The target is the CRISPR type III-B/RAMP module-associated protein Cmr5 from Paenibacillus aquistagni.

Target sequence: MKSIDHHYAKVAYQCVMQQSEATGSEAESYGRLCHKFPSMVMLNGLRLTATYFYSNHKEDPAYLRYLEDMGQALNFAEWNNIPDAEYRHLSRNALQASIWFKRYAEAILHVNAEQISLYKEGAQK

Starting nanobody, numbered sequentially along the chain: QVQLQESGGGLVQAGGSLRLSCAASGSISSNNLVGWYRQAPGKQREFVAISPLGKPLYAGSVKGRFTISRDNAKNTVYLQMNSLEPEDTAVYYCNVNPGPDEYWGQGTQVTVSA

Modelled complex:
Amino acid sequence: MKSIDHHYAKVAYQCVMQQSEATGSEAESYGRLCHKFPSMVMLNGLRLTATYFYSNHKEDPAYLRYLEDMGQALNFAEWNNIPDAEYRHLSRNALQASIWFKRYAEAILHVNAEQISLYKEGAQK
Amino acid sequence: QVQLQESGGGLVQAGGSLRLSCAASGSISSNNLVGWYRQAPGKQREFVAISPLGKPLYAGSVKGRFTISRDNAKNTVYLQMNSLEPEDTAVYYCNVNPGPDEYWGQGTQVTVSA
């Protein structure tokens, strides 16, 4: 395992373990976002995925919590203004880190892989 | 490979309307999100709207005034801009990322005079 993968695995474990100590729908939603994030990035790219998550935080605080936790892994915080010069590398690193979040969501939160429509109404009403 | 072309910008008085188009060519799916961003002189590029498969998302500053729509048969996304304000003056860009690289259009200038 590369040293950067050790870092992503460590941060993802800590973040997902924090959610396993929470109760209720937020922990379940967080686990589902862990599953959806990598597939959304693969389909729509990091910029649009991050914008979608950031815009939905009022409807479901798990969206912002996931972005904050991913930012912890990547040492990055400006999800609503990703620099063009760094975009390609950040996208690759985000995908790599997000796989660890997904693995731990399955193992610790027991959330199954599901198709969750992130296009449903939530942020606009 | 994807190519994006925005059109429909121009000069309009405050309170007026414009309709922007983003025509996409190349390999994008009806399931891909298309976003609108804008950049005013001296400011950072900011989010305007996303056309998801369900309900669209809007930046707070444009909600209720702008409407995004999509014609999958024409592979085109539209941004209807009503009740325009001078603060809406910017270059408007559409964005899509069907893979590891993102694609931007060339941008279309919108200028709203007081």
């Amino acid at each position: 395992m590369k040293s950067i993968d050790h870092h992503y695995a460590k941060v993802a474990y800590q973040c997902v373990m924090q959610q396993s100590e929470a109760t209720g729908s937020e922990a379940e939603s967080y686990g589902r976002l862990c599953h959806k994030f990598p597939s959304m990035v693969m389909l729509n790219g990091l910029r649009l995925t991050a914008t979608y998550f950031y815009s939905n935080h009022k409807e479901d605080p798990a969206y912002l919590r996931y972005l904050e936790d991913m930012g912890q892994a990547l040492n990055f915080a400006e999800w609503n203004n990703i620099p063009d010069a760094e975009y390609r590398h950040l996208s690759r690193n985000a995908l790599q880190a997000s796989i660890w979040f997904k693995r731990y969501a399955e193992a610790i939160l027991h959330v199954n892989a599901e198709q969750i429509s992130l296009y449903k109404e939530g942020a606009q009403k | 490979q994807v190519q994006l072309q925005e059109s429909g910008g121009g000069l309009v008085q405050a309170g007026g309307s414009l309709r922007l188009s983003c025509a996409a060519s190349g390999s994008i799916s009806s399931n891909n999100l298309v976003g609108w961003y804008r950049q005013a002189p001296g400011k950072q590029r900011e989010f305007v709207a996303i056309s998801p498969l369900g309900k669209p998302l809007y930046a707070g500053s444009v909600k209720g005034r702008f409407t995004i729509s999509r014609d999958n048969a024409k592979n085109t996304v539209y941004l209807q801009m009503n009740s325009l304000e001078p603060e809406d003056t910017a270059v408007y860009y559409c964005n899509v990322n069907p893979g590891p690289d993102e694609y931007w259009g060339q941008g279309t200038q919108v200028t709203v005079s007081a």

All structures and binding outcomes described here are computed predictions, not laboratory measurements.

Round 1 puts aspartate in place of Gly35, a binder residue in CDR1 that only grazes the target's Leu48. The variant is predicted to underperform the parent sequence by a wide margin and is dropped. It has no reliable modelled pose, but a charged side chain probably fits poorly in a tight space beside a leucine.

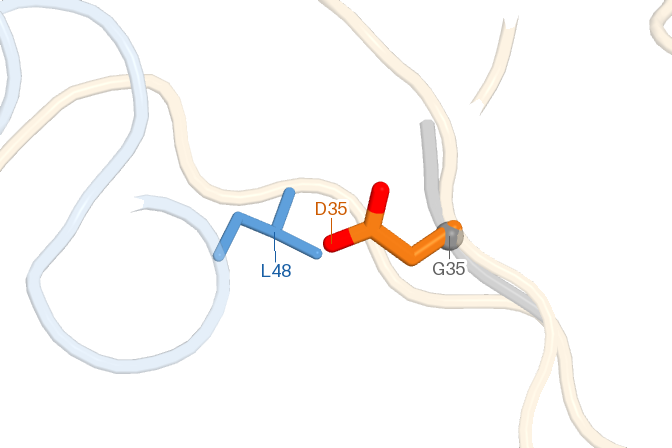
Aspartate in place of Gly35, overlaid on the parent's pose near target Leu48, with the old residue gray, the new one orange and the target blue. These views use one predicted model apiece and draw its polar contacts as dashes; some don't hold up in repeat predictions, and the text doesn't count them.

Round 2 tries glycine in place of Asn31, also in CDR1, which brushes the target's Leu43 and Asn44. The result is a predicted affinity gain, and Gly31 joins the parent sequence. Glycine brushes the same residues, so the contacts do not explain the improvement.

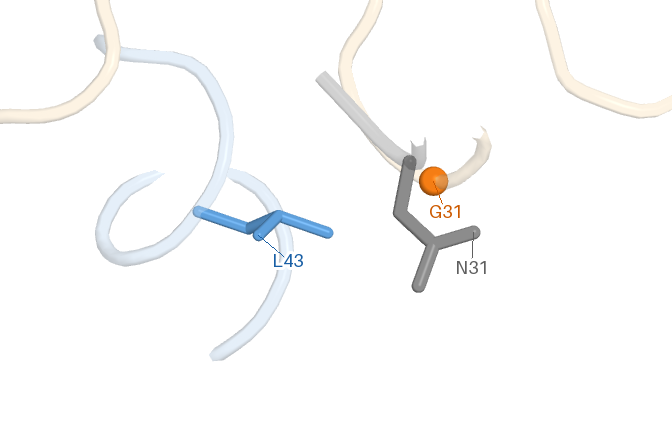
Glycine in place of Asn31, with target Leu43.

Round 3 combines aspartate in place of Gly35 with asparagine in place of Pro100 in CDR3. The glycine lies at the edge of target Leu48, and the proline lightly touches target Tyr87 and Ser91. The pair greatly weakens predicted binding and is discarded. Again no dependable pose emerges. Asp35 alone was enough to do this, so little can be learned about Asn100.

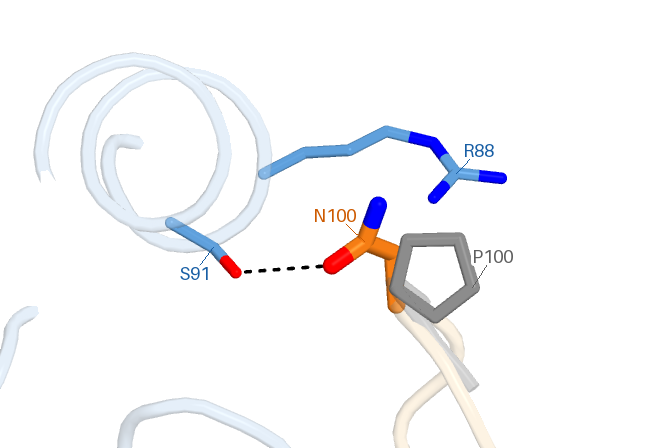
Asparagine in place of Pro100, with target Arg88 and Ser91.

Round 4 places methionine in place of Leu33. This CDR1 leucine rests against the target's Asn44 and Leu48, and its backbone hydrogen-bonds to Asn44. The variant is predicted to outperform the parent sequence and replaces it. Methionine keeps those contacts and also reaches target Tyr52, suggesting that a longer, flexible hydrophobic chain fills this site better.

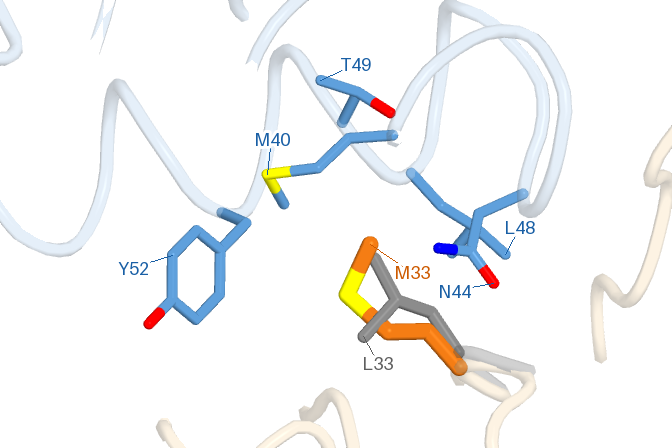
Methionine in place of Leu33, with target Met40, Asn44, Leu48, Thr49 and Tyr52.

Round 5 brings tyrosine in place of Leu57 in CDR2 and leucine in place of Pro100. The old leucine lies against target Tyr52 and Ser55, while the proline skims Tyr87, Arg88 and Ser91. Predicted affinity rises, and both edits are kept. Tyr57 preserves the earlier packing, extends it to target Asn56, and hydrogen-bonds to Asn56 and Glu59. Leu100 settles against target Ser91, Arg92 and Leu95, and the binder's Gly99 gains a backbone hydrogen bond with target Met42. Both new side chains seem to reach more surface, but their contributions cannot be separated.

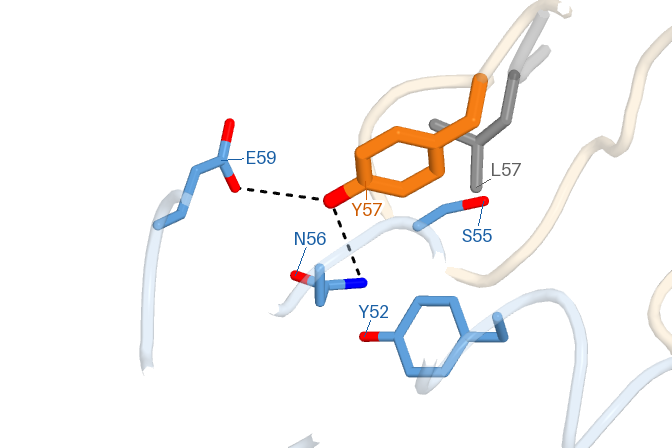
Tyrosine in place of Leu57, with target Tyr52, Ser55, Asn56 and Glu59.

Round 6 tests phenylalanine in place of Asp101, a CDR3 residue that sits against the target's Arg88 and forms a salt bridge with it. The edit weakens predicted binding and is set aside. The ring hardly reaches Arg88, and the binder's Leu100 loses its packing on target Ser91 and Arg92. The binder's Asn97 picks up contacts, but these apparently cannot make up for the lost charge pair and packing.

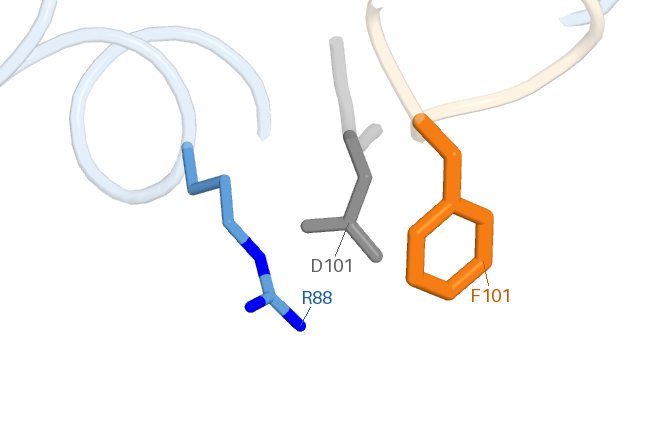
Phenylalanine in place of Asp101, with target Arg88.

Round 7 has alanine in place of Gly31, which makes only glancing contact with target Asn44. The variant is predicted to roughly match the parent sequence, so glycine stays. Alanine brushes target Leu43 and Asn44, while the binder's Asn32 loses a hydrogen bond to the Leu43 backbone. This peripheral position seems to tolerate either small residue.

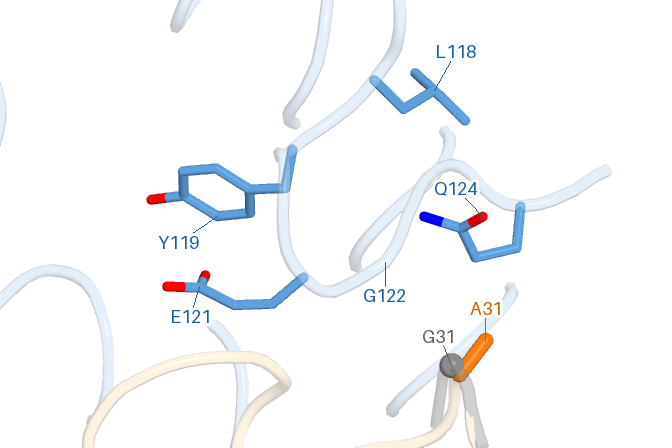
Alanine in place of Gly31, with target Leu118, Tyr119, Glu121, Gly122 and Gln124.

Round 8 pairs phenylalanine in place of Leu53 in CDR2 with lysine in place of Pro98 in CDR3. The leucine has no consistent target contact, whereas the proline rests on target Leu43. A large loss of predicted affinity follows, and neither edit is kept. Phe53 now meets Leu43, but Lys98 finds no stable partner. The binder's Asn97 gains other contacts, yet the backbone hydrogen bonds from Asn97 to target Gly45 and from Gly99 to target Met42 disappear. Removing the rigid proline between them may disturb the loop, although this round cannot divide the blame.

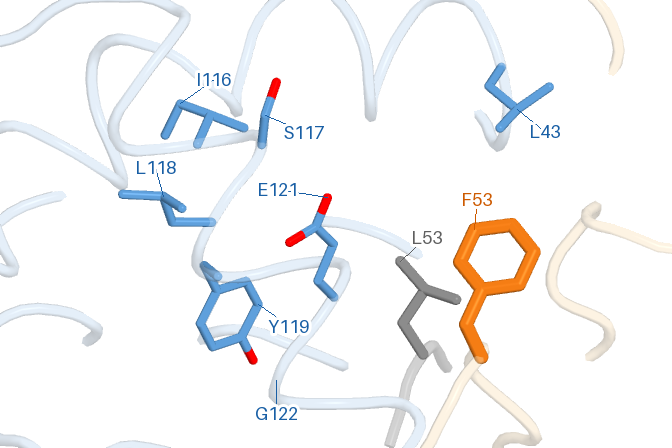
Phenylalanine in place of Leu53, with target Leu43, Ile116, Leu118 and Tyr119.

Round 9 introduces lysine in place of Glu102. This CDR3 glutamate lies against the target's Arg47 and Tyr87 and forms a salt bridge with Arg47, though it is also near the like-charged Asp84. The edit sharply weakens predicted binding and is rejected. No trustworthy pose is found. Reversing the charge probably turns attraction to Arg47 into repulsion, outweighing any benefit near Asp84.

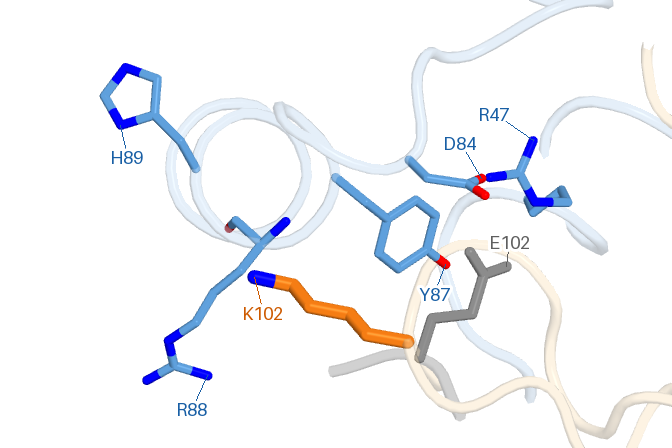
Lysine in place of Glu102, overlaid on the parent's pose, with target Arg47, Asp84, Tyr87 and Arg88.

Round 10 uses lysine in place of Pro98 and leucine in place of Asp101, the binder's partners for target Leu43 and Arg88 respectively. The variant is predicted to underperform the parent sequence, which stands. Neither new side chain holds a target contact. The salt bridge is gone, the binder's Asn97 exchanges its backbone bond with target Gly45 for one to Asn44, and Leu100 slips off target Ser91. Either edit could contribute to the loss.

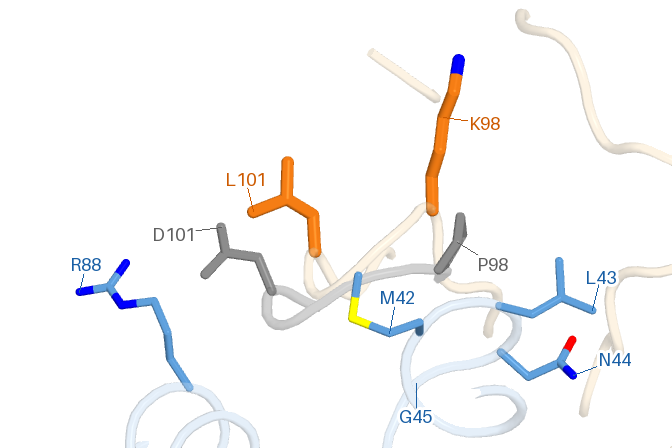
Lysine in place of Pro98 and leucine in place of Asp101, with target Met42, Leu43, Asn44, Gly45 and Arg88.

Round 11 makes two CDR2 edits, alanine in place of Pro52 and phenylalanine in place of Leu53. The proline touches the target's Tyr52, and the leucine has no regular partner. The outcome is a predicted affinity gain, and both enter the parent sequence. Ala52 and Phe53 each pack against target Tyr52. The binder's Met33 adds contact with target Thr49, while Asn32 loses its bond to the target's Leu43 backbone. Phe53 met Leu43 in round 8, so alanine may let the loop turn the ring toward the tyrosine, though that round also differed in CDR3.

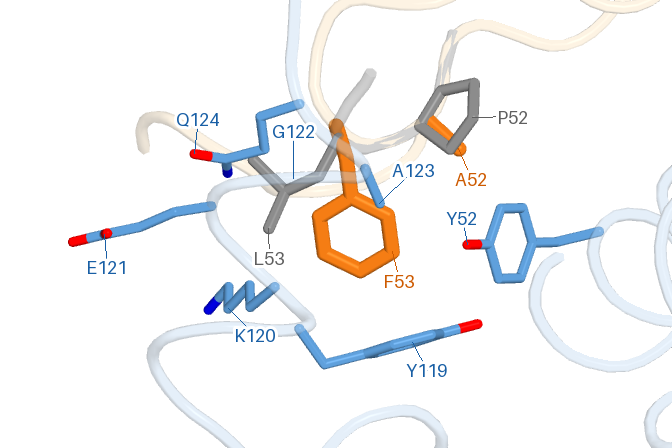
Alanine in place of Pro52 and phenylalanine in place of Leu53, with target Tyr52 and the stretch from Tyr119 to Gln124.

Round 12 puts aspartate in place of Ile50, a CDR2 residue nestled against target Thr51 and Tyr52. Predicted binding is severely weakened, and the edit is dropped. The complex cannot be modelled with confidence. A likely cause is that aspartate removes hydrophobic packing and buries a charge with nothing to balance it.

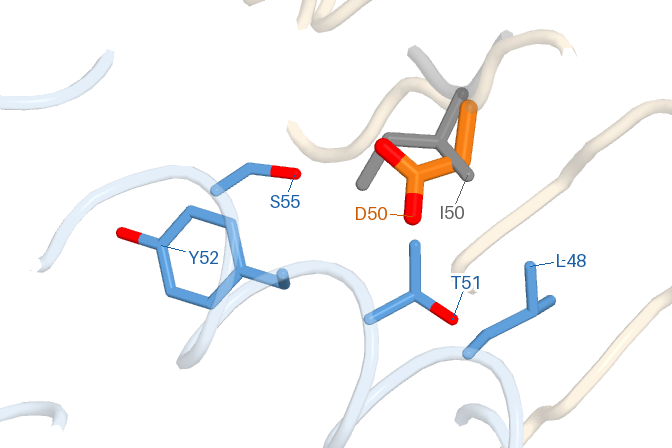
Aspartate in place of Ile50, overlaid on the parent's pose, with target Leu48, Thr51, Tyr52 and Ser55.

Round 13 tries isoleucine in place of Pro98, which lies on target Leu43. The variant is predicted to fall short of the parent sequence, and proline remains. Although hydrophobic, isoleucine makes no lasting target contact. The flanking backbone bonds to target Gly45 and Met42 vanish, as does packing between the binder's Asn95 and target Leu48, while Asn97 shifts to other contacts. This single edit supports the idea that proline holds CDR3 in the shape those bonds require.

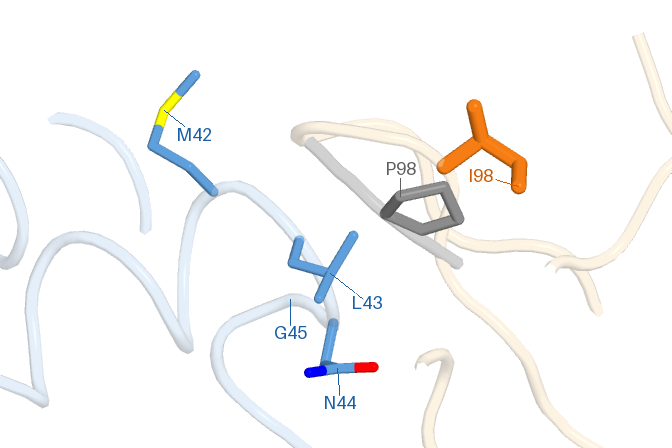
Isoleucine in place of Pro98, with target Met42, Leu43, Asn44 and Gly45.

Round 14 combines methionine in place of Phe53 with lysine in place of Glu102. The phenylalanine contacts target Tyr52, and the glutamate pairs with target Arg47 and leans on Tyr87. Predicted affinity drops steeply, and the pair is discarded. The binder shifts its pose, neither new residue keeps a target contact, and the CDR3 backbone bonds to target Gly45 and Met42 break. Lys102 was very damaging alone, so Met53 cannot be judged here.

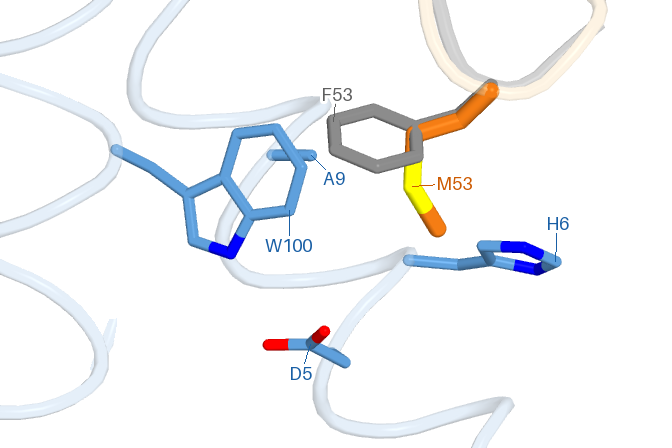
Methionine in place of Phe53, with the parent overlaid on the variant's pose, near target Asp5, His6, Ala9 and Trp100.

Round 15 restores leucine in place of Phe53, whose ring lies against target Tyr52. The edit weakens predicted binding, so phenylalanine stays. Leucine scarcely reaches the tyrosine, and the binder's Met33 loses target Thr49, although Asn32 and Ile50 regain contacts. This isolates part of round 11: with Ala52 present, Phe53 matters, probably because its broad ring covers the tyrosine better.

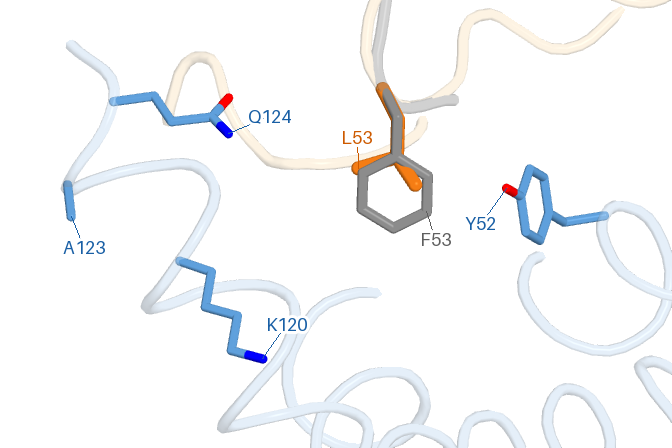
Leucine in place of Phe53, with target Tyr52, Lys120, Ala123 and Gln124.

Round 16 tests tyrosine in place of Lys55, a CDR2 residue that forms a salt bridge with target Glu59. The variant is predicted to perform about as well as the parent sequence, which is retained. Tyrosine makes no persistent target contact, so the bridge appears to add little, perhaps because water competes for it.

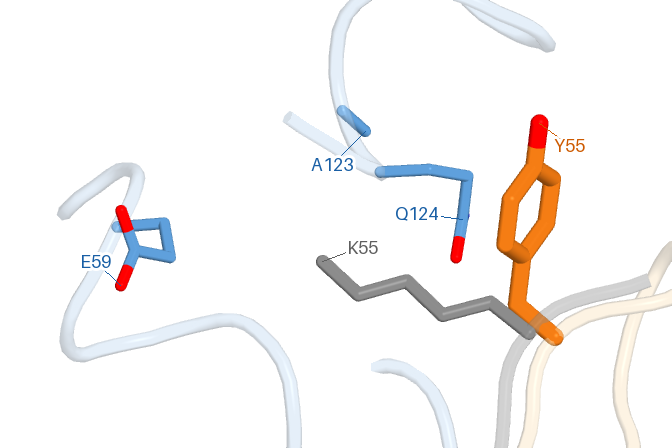
Tyrosine in place of Lys55, with target Glu59, Ala123 and Gln124.

Round 17 places isoleucine in place of Lys55, the same partner of target Glu59. Predicted affinity is essentially unchanged, and lysine stays. Isoleucine also forms no regular contact, reinforcing the inference that this salt bridge is dispensable.

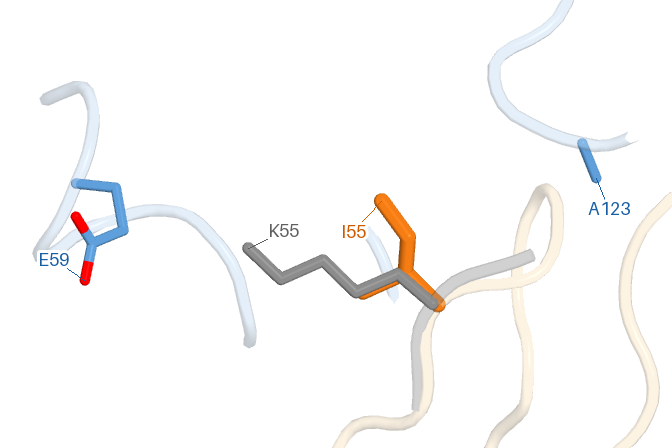
Isoleucine in place of Lys55, with target Glu59 and Ala123.

The best design is the parent sequence established in round 11, with Gly31, Met33, Ala52, Phe53, Tyr57 and Leu100. It has a confidently modelled interface and is predicted to bind far better than the starting nanobody.

Final sequence: QVQLQESGGGLVQAGGSLRLSCAASGSISSGNMVGWYRQAPGKQREFVAISAFGKPYYAGSVKGRFTISRDNAKNTVYLQMNSLEPEDTAVYYCNVNPGLDEYWGQGTQVTVSA

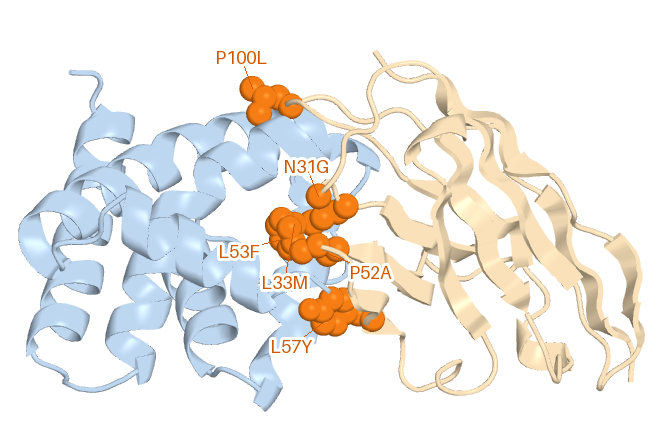
The whole final complex, with the target pale blue, the binder pale orange and the side chains that differ from the start as orange spheres.

Against this target, the predictions favor hydrophobic and aromatic side chains around its Leu48 and Tyr52. On the binder, that means a flexible methionine at 33, isoleucine at 50, and phenylalanine at 53 alongside Ala52. Tyr57 adds packing and a hydrogen bond to target Asn56, and Leu100 covers target Ser91, Arg92 and Leu95, though these two were tested only together.

In CDR3, the predictions favor Pro98, which rests on target Leu43 and seems to support the backbone bonds to Met42 and Gly45. They also favor acidic residues at binder positions 101 and 102, facing target Arg88 and Arg47. The framework's Tyr37, Gln44, Arg45, Phe47 and Trp104 contact the target too, but were never varied.

Binder position 31 accepts glycine or alanine, and position 55 tolerates losing its charge. The changes to avoid are aspartate at 35 or 50, lysine at 102, a hydrophobic replacement for Asp101, and the loss of Pro98.